# An antibody Fv against a DUF7716 protein

The target was a DUF7716 domain-containing protein from Vibrio nigripulchritudo.

Target sequence: MYLPKKNKLTFSDLSKIIIESNDLNLGTFCIYTTNSDVIISERTDVYIDDYPTGDEEGEDLFSDFVIEHNLELLYYGDQFVDVINNLRAQNVPLTIENIIIAANFWLENDNFFTFSG

Starting VH and VL, each numbered sequentially: VH: DVQLQESGPSLVKPSQTLSLTCSVTGDSLTYTVWSWIRKFPGNRLEYMGYVFNSDASNYNPSLKSRISITRDTSKNQYYLDLNSVTTEDTATYYCANLNKDYWGQGTLVTVSA VL: DIVLTQSPATLSVTPGNSVSLSCRASQSVRNSLHWYQQKSHESPRLLIKYASTLVSGIPSRFSGSGSGTDFTLSINSVETEDFGMYFCQQVFSDPPTFGGGTKLEIK

Predicted starting complex, target first:
Amino acid sequence: MYLPKKNKLTFSDLSKIIIESNDLNLGTFCIYTTNSDVIISERTDVYIDDYPTGDEEGEDLFSDFVIEHNLELLYYGDQFVDVINNLRAQNVPLTIENIIIAANFWLENDNFFTFSG
Amino acid sequence: DVQLQESGPSLVKPSQTLSLTCSVTGDSLTYTVWSWIRKFPGNRLEYMGYVFNSDASNYNPSLKSRISITRDTSKNQYYLDLNSVTTEDTATYYCANLNKDYWGQGTLVTVSA
Amino acid sequence: DIVLTQSPATLSVTPGNSVSLSCRASQSVRNSLHWYQQKSHESPRLLIKYASTLVSGIPSRFSGSGSGTDFTLSINSVETEDFGMYFCQQVFSDPPTFGGGTKLEIK
């Protein structure tokens, strides 16, 4: 999936890219933000960049972009894709509002949100 | 059906700016990346860059500050400007949406004195 | 930039036989490797995405395998319509890069 890496996006823009895409397999990206404790909203600033690599001590080695902009990891791409696929599996409309609910729930609970139907 | 069509000059002189237009019909430019790719003589492909919105573009570092990719959503078009061209910029230029596998037919641009 | 090396440069095959095309990356691209076909006077066409996922509408005689640095495109029982150029592309790290291509020609 070709994503606008190293660009400032709103979470709404990111969600629309994901909704519009026919290809949500394999997160080869990560989602970063300026404050990883944020409660996500439509206007939350996010950035897409590569997965961190490991240094010799096993610690994450972030890209120069992430370091230079003081960004923090919000989501591994595969975790975010799992949240989206879980929404699809529930037959829930894939709207920005539902994505925000599911994404915030996962960050808080490390589990998928179940929509009552 | 979605169609992408490149348009612009087929011959450009060295040191000039190569300017191409991609016209998109059947889909909106919004919420995805729109790319330019070129194919040199000898079948080498190069990803040139993309535009996402007016503030979100990214370019191949090999093209440095020579390249600009912009869009006009009211016309459903996006553009390539390549400055200070040389004969090494002779190639077939494609506009594309690689996430959806949409490609234009390609346009050969020759840079010659 | 991640360099993709494709081999062989040219592959001559009698229709009906099977072939394998190689793509090797200068560093790991995990599974972020795509395969394109480009026939004469046509635009590229995506065959395989993410190393092994066959694109809808592509004949099942095409398959992809590999991960990390070594990738293979296989064509079982080559048909005359399959001749042309084949390119691998990595989308793991910017800029996306393409291999130099393999020309598949009828023997």
């Amino acid at each position: 999936m070709y994503l606008p890496k190293k660009n400032k996006l709103t979470f709404s823009d990111l969600s629309k890219i994901i909704i519009e895409s026919n290809d949500l397999n394999l997160g080869t990206f990560c989602i970063y933000t300026t404050n990883s404790d944020v409660i996500i909203s439509e206007r939350t600033d996010v950035y897409i960049d590569d997965y961190p690599t490991g240094d010799e001590e096993g610690e994450d080695l972030f890209s120069d972009f992430v370091i230079e902009h003081n960004l923090e990891l919000l989501y591994y791409g595969d975790q975010f894709v799992d949240v989206i696929n879980n929404l699809r599996a529930q037959n829930v409309p894939l709207t920005i509002e539902n994505i925000i609910i599911a994404a915030n729930f996962w960050l808080e609970n490390d589990n998928f949100f179940t929509f009552s139907g | 059906d979605v169609q992408l069509q490149e348009s612009g000059p087929s011959l450009v002189k060295p040191s000039q700016t190569l300017s191409l237009t991609c016209s998109v019909t059947g889909d909106s430019l919004t919420y995805t990346v729109w790319s330019w790719i070129r194919k040199f003589p000898g079948n080498r492909l190069e990803y040139m860059g993309y535009v996402f919105n007016s503030d979100a573009s990214n370019y191949n570092p090999s093209l440095k500050s020579r390249i600009s990719i912009t869009r006009d959503t009211s016309k459903n078009q996006y553009y390539l400007d390549l400055n200070s061209v040389t004969t090494e910029d002779t190639a077939t230029y494609y506009c594309a949406n690689l996430n959806k596998d949409y490609w234009g037919q390609g346009t050969l641009v020759t840079v010659s004195a | 930039d991640i360099v993709l090396t494709q081999s062989p440069a040219t592959l001559s095959v009698t229709p009906g036989n099977s072939v394998s095309l190689s793509c090797r990356a200068s560093q790991s691209v995990r599974n972020s490797l795509h395969w394109y076909q480009q026939k004469s006077h046509e635009s590229p066409r995506l065959l395989i995405k993410y190393a092994s996922t066959l694109v809808s509408g592509i004949p099942s005689r095409f398959s992809g395998s590999g991960s990390g640095t070594d990738f293979t495109l296989s064509i079982n029982s080559v048909e005359t319509e399959d001749f042309g150029m084949y390119f691998c592309q990595q989308v793991f790290s910017d800029p996306p890069t393409f291999g130099g291509g393999t020309k598949l020609e009828i023997k």

All structures and binding effects here were computed, not measured.

## VL beside the target's Asn25 and Thr28

The first mutant combined VL Val29Ile, Tyr50Gln and Val91Ala. Set against the starting design, its predicted binding was superior. Tyr50, in CDR-L2, had touched target Asp23 and Asn25 and hydrogen-bonded to the Met1 backbone; the slimmer glutamine bonded to Asn25 instead. Ala91 loosened a contact with target Tyr2, and position 29 stayed clear of the target. No substitution could be credited alone, and all three were carried forward.

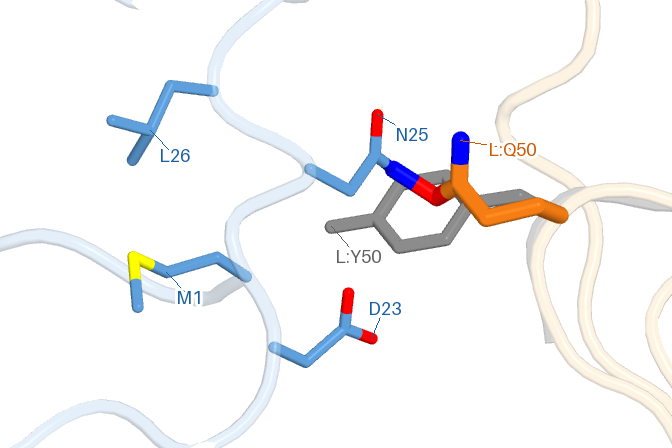
VL Tyr50Gln near target Met1, Asp23, Asn25 and Leu26, with the old side chain gray, the new one orange and target residues blue. These views use one predicted model apiece and draw its polar contacts as dashes; the text follows the consensus of the predictions, so the two can differ.

For VL Ser32Ala, in CDR-L1, the predicted outcome was essentially no change. Serine had only grazed target Thr28, and alanine's methyl group rested against it, apparently to little benefit. Serine stayed.

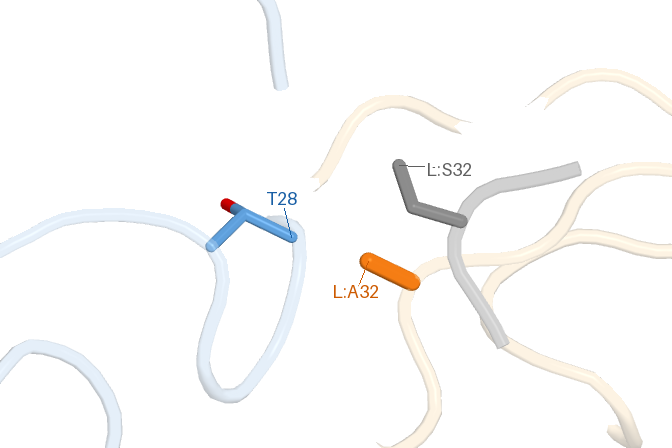
VL Ser32Ala beside target Thr28.

## The VH loops

With VH Val33Leu, the binder was expected to hold the target about as before. The longer CDR-H1 side chain reached target Leu3 as well as Tyr2 and Pro4, but VH Tyr50 lost its hydrogen bond to the target's Lys5 backbone. Perhaps these effects cancelled. The substitution was set aside.

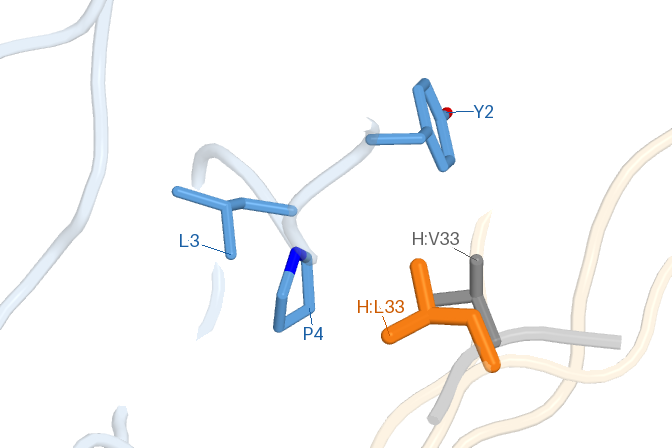
VH Val33Leu with target Tyr2, Leu3 and Pro4.

VH Asp101Lys registered as a predicted gain in affinity. This CDR-H3 aspartate had made no lasting contact, whereas lysine formed a salt bridge with target Asp23. Nearby, VL Ser32 gained a hydrogen bond to target Thr28, and VL His34 one to the Leu26 backbone, though VL Pro96 left Tyr2. Offering a positive charge to an acidic loop probably explained the gain, and Lys101 was kept.

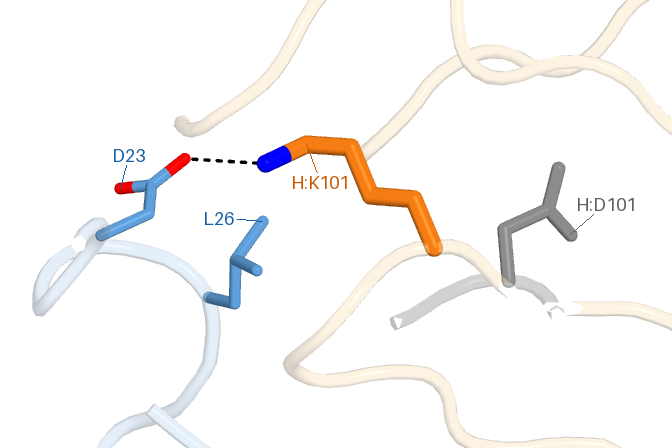
VH Asp101Lys with target Asp23 and Leu26.

Against the best design so far, VH Ala56Ile with Asn58Asp proved superior in predicted binding. Isoleucine offered more surface to target Asn7, which alanine had already touched, while Asp58 gave up a faint contact with Lys5. Elsewhere, VH Tyr31 reached target Ile17, VH Lys100 reached Glu20 and VL Phe92 reached Tyr51, although VH Tyr50 lost its hydrogen bonds. The benefit may have come from this wider resettling. Both CDR-H2 substitutions were kept.

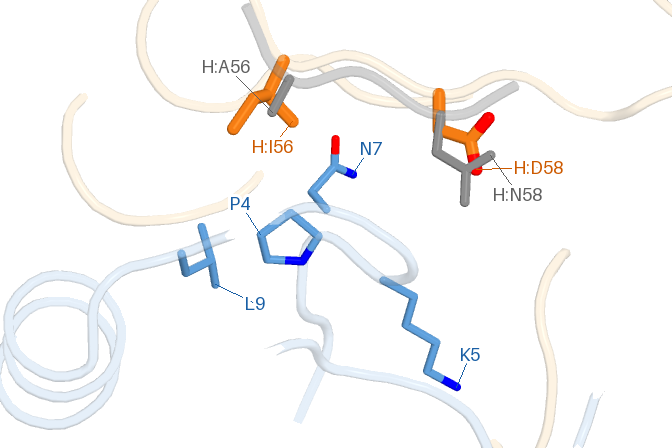
VH Ala56Ile and Asn58Asp near target Pro4, Lys5, Asn7 and Leu9.

## The target's Lys16 helix and Tyr51 loop

The predicted outcome of VH Tyr31Phe with VL Phe92Lys was a large loss. Tyr31 had lain against target Asp13, Lys16 and Ile17; without the hydroxyl, the ring retained only Lys16. Lys92 abandoned the aromatic ring's contacts with target Thr28 and Tyr51 and merely brushed Lys5 and Asp50. The hydrogen bonds from VL Ser32 and His34 also vanished. Either substitution could have been responsible, and neither was kept.

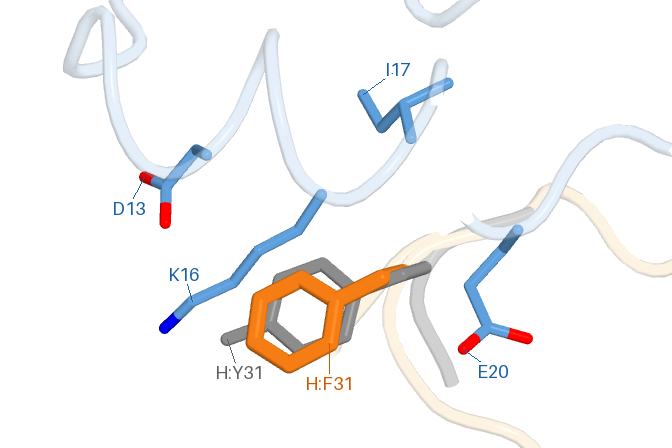
VH Tyr31Phe near target Asp13, Lys16, Ile17 and Glu20.

Carrying VL Arg30Ile, the binder was predicted to hold the target more loosely. Arginine had lain against target Tyr51, while isoleucine made no stable contact, and VL His34 and Lys49 both let go of target Leu26. A short, branched side chain apparently lacked the reach needed here, so arginine stayed.

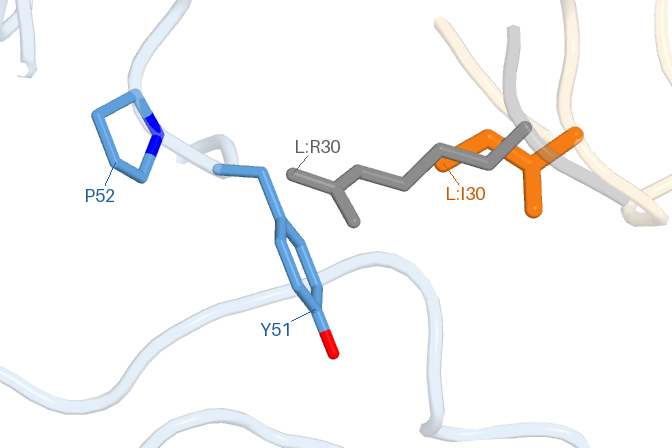
VL Arg30Ile near target Tyr51 and Pro52.

## Around the target's N terminus

VH Tyr50Asn and Leu98Phe, together with VL Asp94Gln, signalled a large drop in predicted affinity. Tyr50 had covered target Pro4, Leu98 had pressed against Tyr2, and Asp94 had grazed Lys5 and Asp50. None of their replacements held a contact, and the binder shifted position. Removing a ring beside Pro4 while adding one beside Tyr2 may have spoiled the fit. The mutant was dropped.

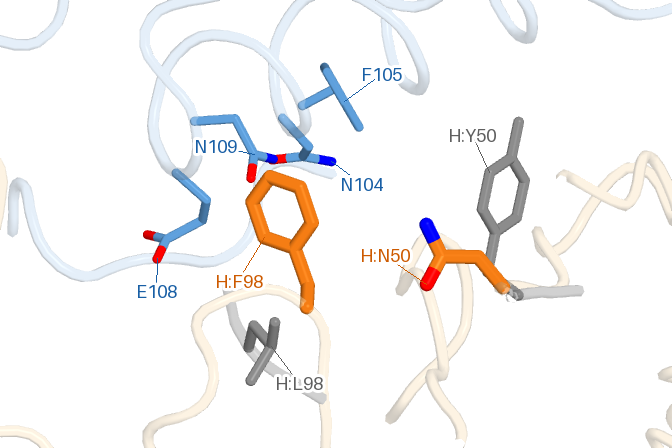
VH Leu98Phe and Tyr50Asn near target Asn104, Phe105, Glu108 and Asn109, with the earlier binder overlaid on the mutant's pose.

A mutant with VH Val33Ser, VH Asn99Tyr and VL His34Tyr was far inferior to the best design so far in modelled binding. Ser33 traded nonpolar contact with target Tyr2 for a backbone hydrogen bond. Tyr99 preserved asparagine's bond to that backbone, but leaned on Leu3 and Leu26 instead of Met1 and Tyr2. Tyr34 lost histidine's hold on target Leu26 and met Asn25. The added rings may have crowded this region, and nothing was retained.

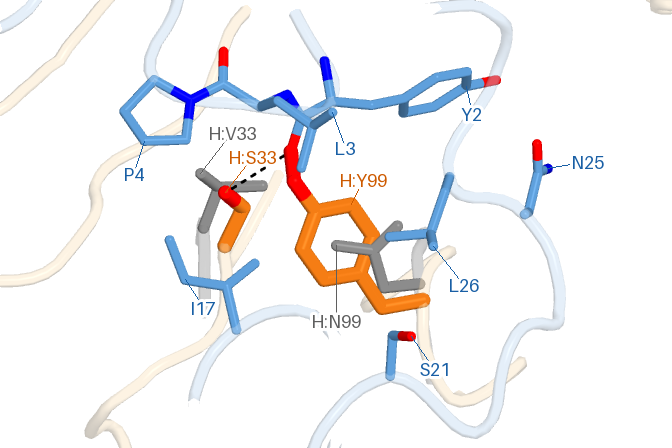
VH Asn99Tyr and Val33Ser among target Tyr2, Leu3, Pro4, Ile17, Ser21, Asn25 and Leu26.

## The target's Asp23 loop

For VH Lys101Asp with VL Ser32Asp and Gln50Tyr, the computed outcome was a large loss. Asp101 forfeited the salt bridge to target Asp23 and the contact with Leu26. Asp32 still hydrogen-bonded to target Thr28, and Tyr50 bonded to the Asn25 backbone, but the binder moved. Extra negative charge facing an acidic surface was a plausible cause, consistent with the earlier gain from Lys101. The mutant was discarded.

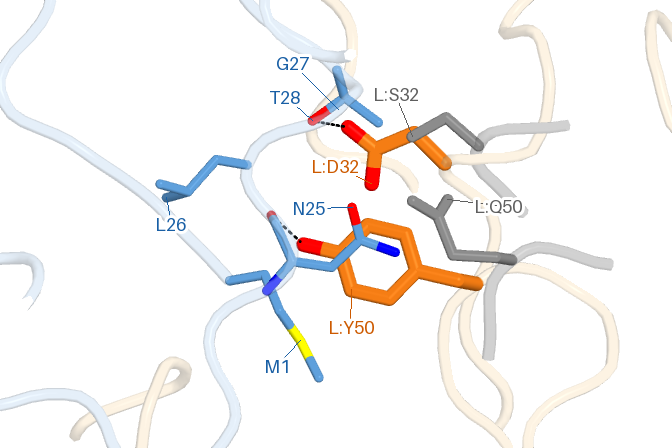
VL Gln50Tyr and Ser32Asp near target Met1, Asn25, Leu26, Gly27 and Thr28.

## Along the target's Tyr2 to Asn7 stretch

With VH Ile56Glu and VL Asp94Pro, the binder was expected to hold far more loosely. Ile56 had rested on target Asn7, and Asp94 had lightly touched Lys5 and Asp50. The mutant could not be placed reliably, so its contacts offered no explanation, though proline might have distorted CDR-L3. Neither substitution was kept.

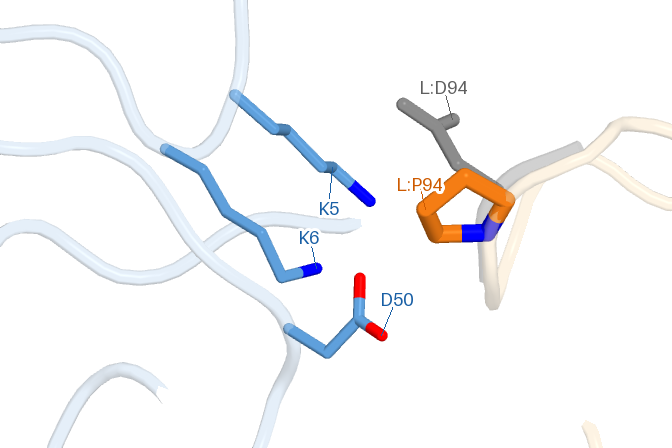
VL Asp94Pro near target Lys5, Lys6 and Asp50, overlaid on the earlier design's pose.

VH Val33Leu, now paired with VH Asp55Glu, registered as a predicted affinity gain. Valine by then touched only target Tyr2; leucine spanned Tyr2, Leu3 and Pro4, although VH Phe52 left Pro4. Position 55 made no stable contact with either side chain. Leucine may have had more to add in this background, but it had been neutral alone, so a contribution from Glu55 remained possible. Both were carried forward.

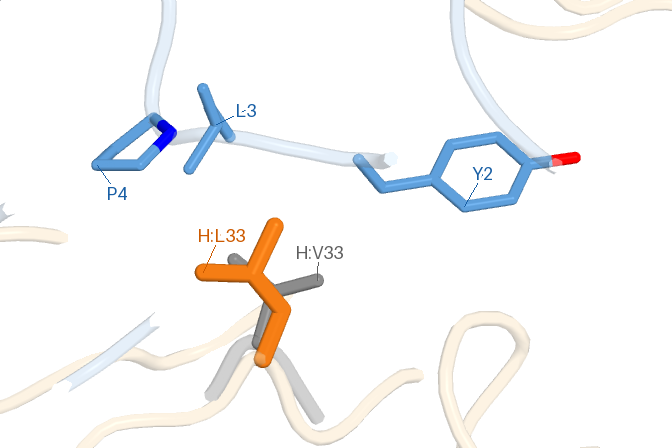
VH Val33Leu against target Tyr2, Leu3 and Pro4.

Compared with that design, VH Leu33Ile with Tyr50Ile was far inferior in predicted binding. Both original residues had touched target Pro4, with Leu33 also covering Tyr2 and Leu3. No dependable complex emerged, but two shorter, beta-branched side chains may have left this nonpolar patch poorly covered. Leucine and tyrosine stayed.

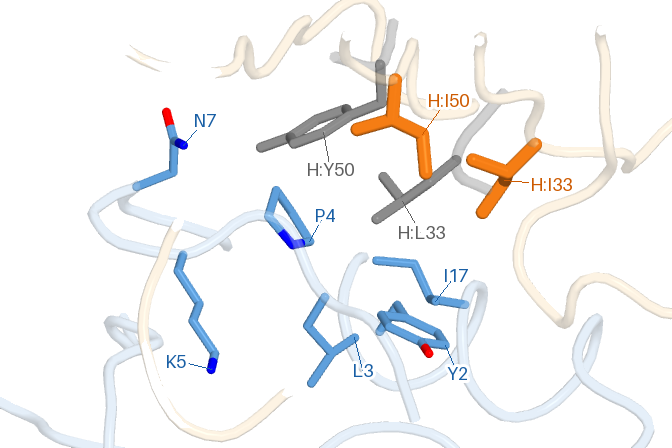
VH Leu33Ile and Tyr50Ile near target Tyr2, Leu3, Pro4, Lys5, Asn7 and Ile17, overlaid on the earlier design's pose.

## The flanks of the interface

The predicted outcome of VH Tyr31Leu with VL Ser32Gly was a large loss. Tyr31 had hydrogen-bonded to target Lys16 and lain against Lys16 and Ile17, but leucine only skimmed that helix. Glycine gave up serine's hydrogen bond to target Thr28, and VL Ala91 lost its backbone bond there too. Missing polar anchors on both sides probably mattered, and the mutant was dropped.

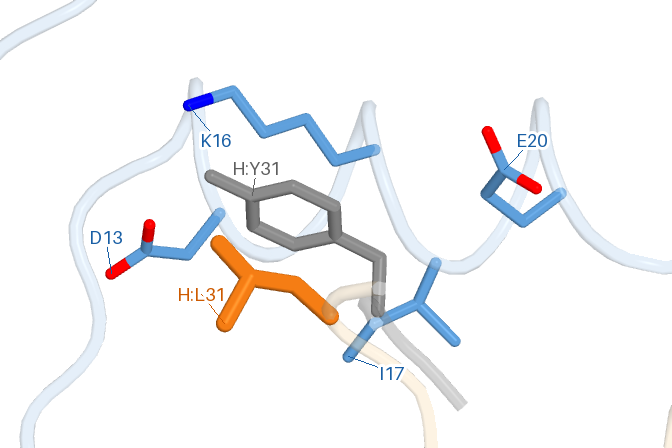
VH Tyr31Leu near target Asp13, Lys16, Ile17 and Glu20.

Given VH Ile56Glu and Lys100Asn, the binder was modelled as holding much more loosely. These replaced the nonpolar contact with target Asn7 and removed the charge that had paired with Glu20. Again the complex was too uncertain to read. Glu56 was common to two such mutants, which made it suspect, though it was never tested alone. Neither substitution was kept.

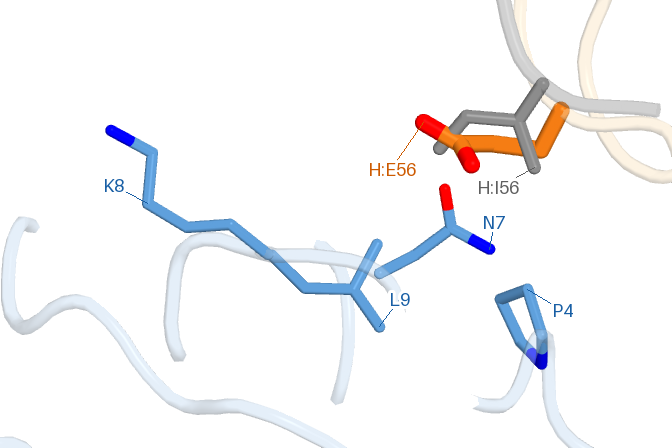
VH Ile56Glu near target Pro4, Asn7, Lys8 and Leu9, overlaid on the earlier design's pose.

VL Ser32Ala with Phe92Ser looked neutral for predicted affinity. Alanine lost the hydrogen bond to target Thr28, while Ser92 lost both the contact with Tyr51 and a backbone bond to Lys5. VL Ala91 gained a backbone hydrogen bond to Thr28, perhaps compensating. The best design so far stood.

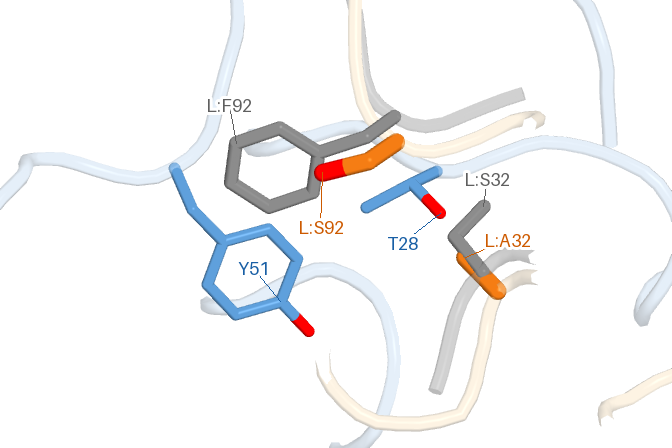
VL Phe92Ser and Ser32Ala near target Thr28 and Tyr51.

Set against the same design, VH Ser54Glu with VL Phe92Ser was indistinguishable in predicted binding. Position 54 stayed clear of the target. Ser92 kept the backbone bond to target Lys5 but left Thr28 and Tyr51. The ring thus seemed dispensable, suggesting that the earlier loss with Phe92Lys came from lysine itself or from the accompanying VH Tyr31Phe. Neither substitution was adopted.

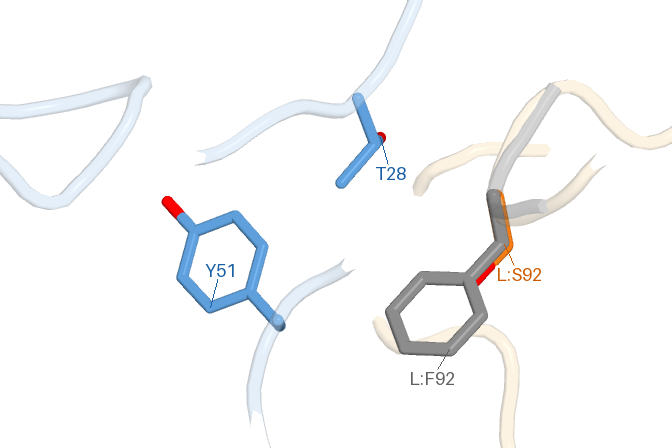
VL Phe92Ser near target Thr28 and Tyr51.

## The whole interface

The overall best design carried VH Val33Leu, Asp55Glu, Ala56Ile, Asn58Asp and Asp101Lys, with VL Val29Ile, Tyr50Gln and Val91Ala. Its interface was modelled confidently, and its predicted binding was far better than that of the starting design.

Its sequence was: VH: DVQLQESGPSLVKPSQTLSLTCSVTGDSLTYTLWSWIRKFPGNRLEYMGYVFNSEISDYNPSLKSRISITRDTSKNQYYLDLNSVTTEDTATYYCANLNKKYWGQGTLVTVSA VL: DIVLTQSPATLSVTPGNSVSLSCRASQSIRNSLHWYQQKSHESPRLLIKQASTLVSGIPSRFSGSGSGTDFTLSINSVETEDFGMYFCQQAFSDPPTFGGGTKLEIK

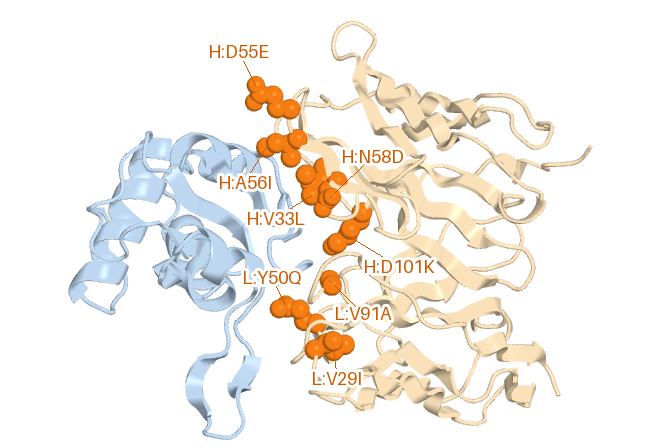
The final complex, with the target pale blue, the binder pale orange and side chains that differ from the start as orange spheres.

So what did this target want? The predictions favored a snug fit around its Tyr2, Leu3 and Pro4: leucines at VH 33 and 98 and an aromatic ring at VH 50, with hydrogen bonds from VH Asn99 and VL Gln89. They also favored positive charge facing its acidic residues. VH Lys101 at Asp23 was the clearest case, joined by VL Lys49 at Asp23, VH Lys100 at Glu20 and the long VL Arg30 at Tyr51 and Asp78.

Around that core, the favored design placed VH Tyr31 against target Lys16 and Ile17, nonpolar VH Ile56 against Asn7, VL Gln50 against Asn25 and VL His34 against Leu26. VL 32 tolerated serine or alanine, and VL 92 phenylalanine or serine.

The predictions argued against an acid at VH 101 or isoleucine at VL 30. More tentatively, since these changes came only in combinations, they argued against replacing either VH Tyr31 or Tyr50, putting glutamate at VH 56, or crowding new rings around the target's Tyr2 and Leu26.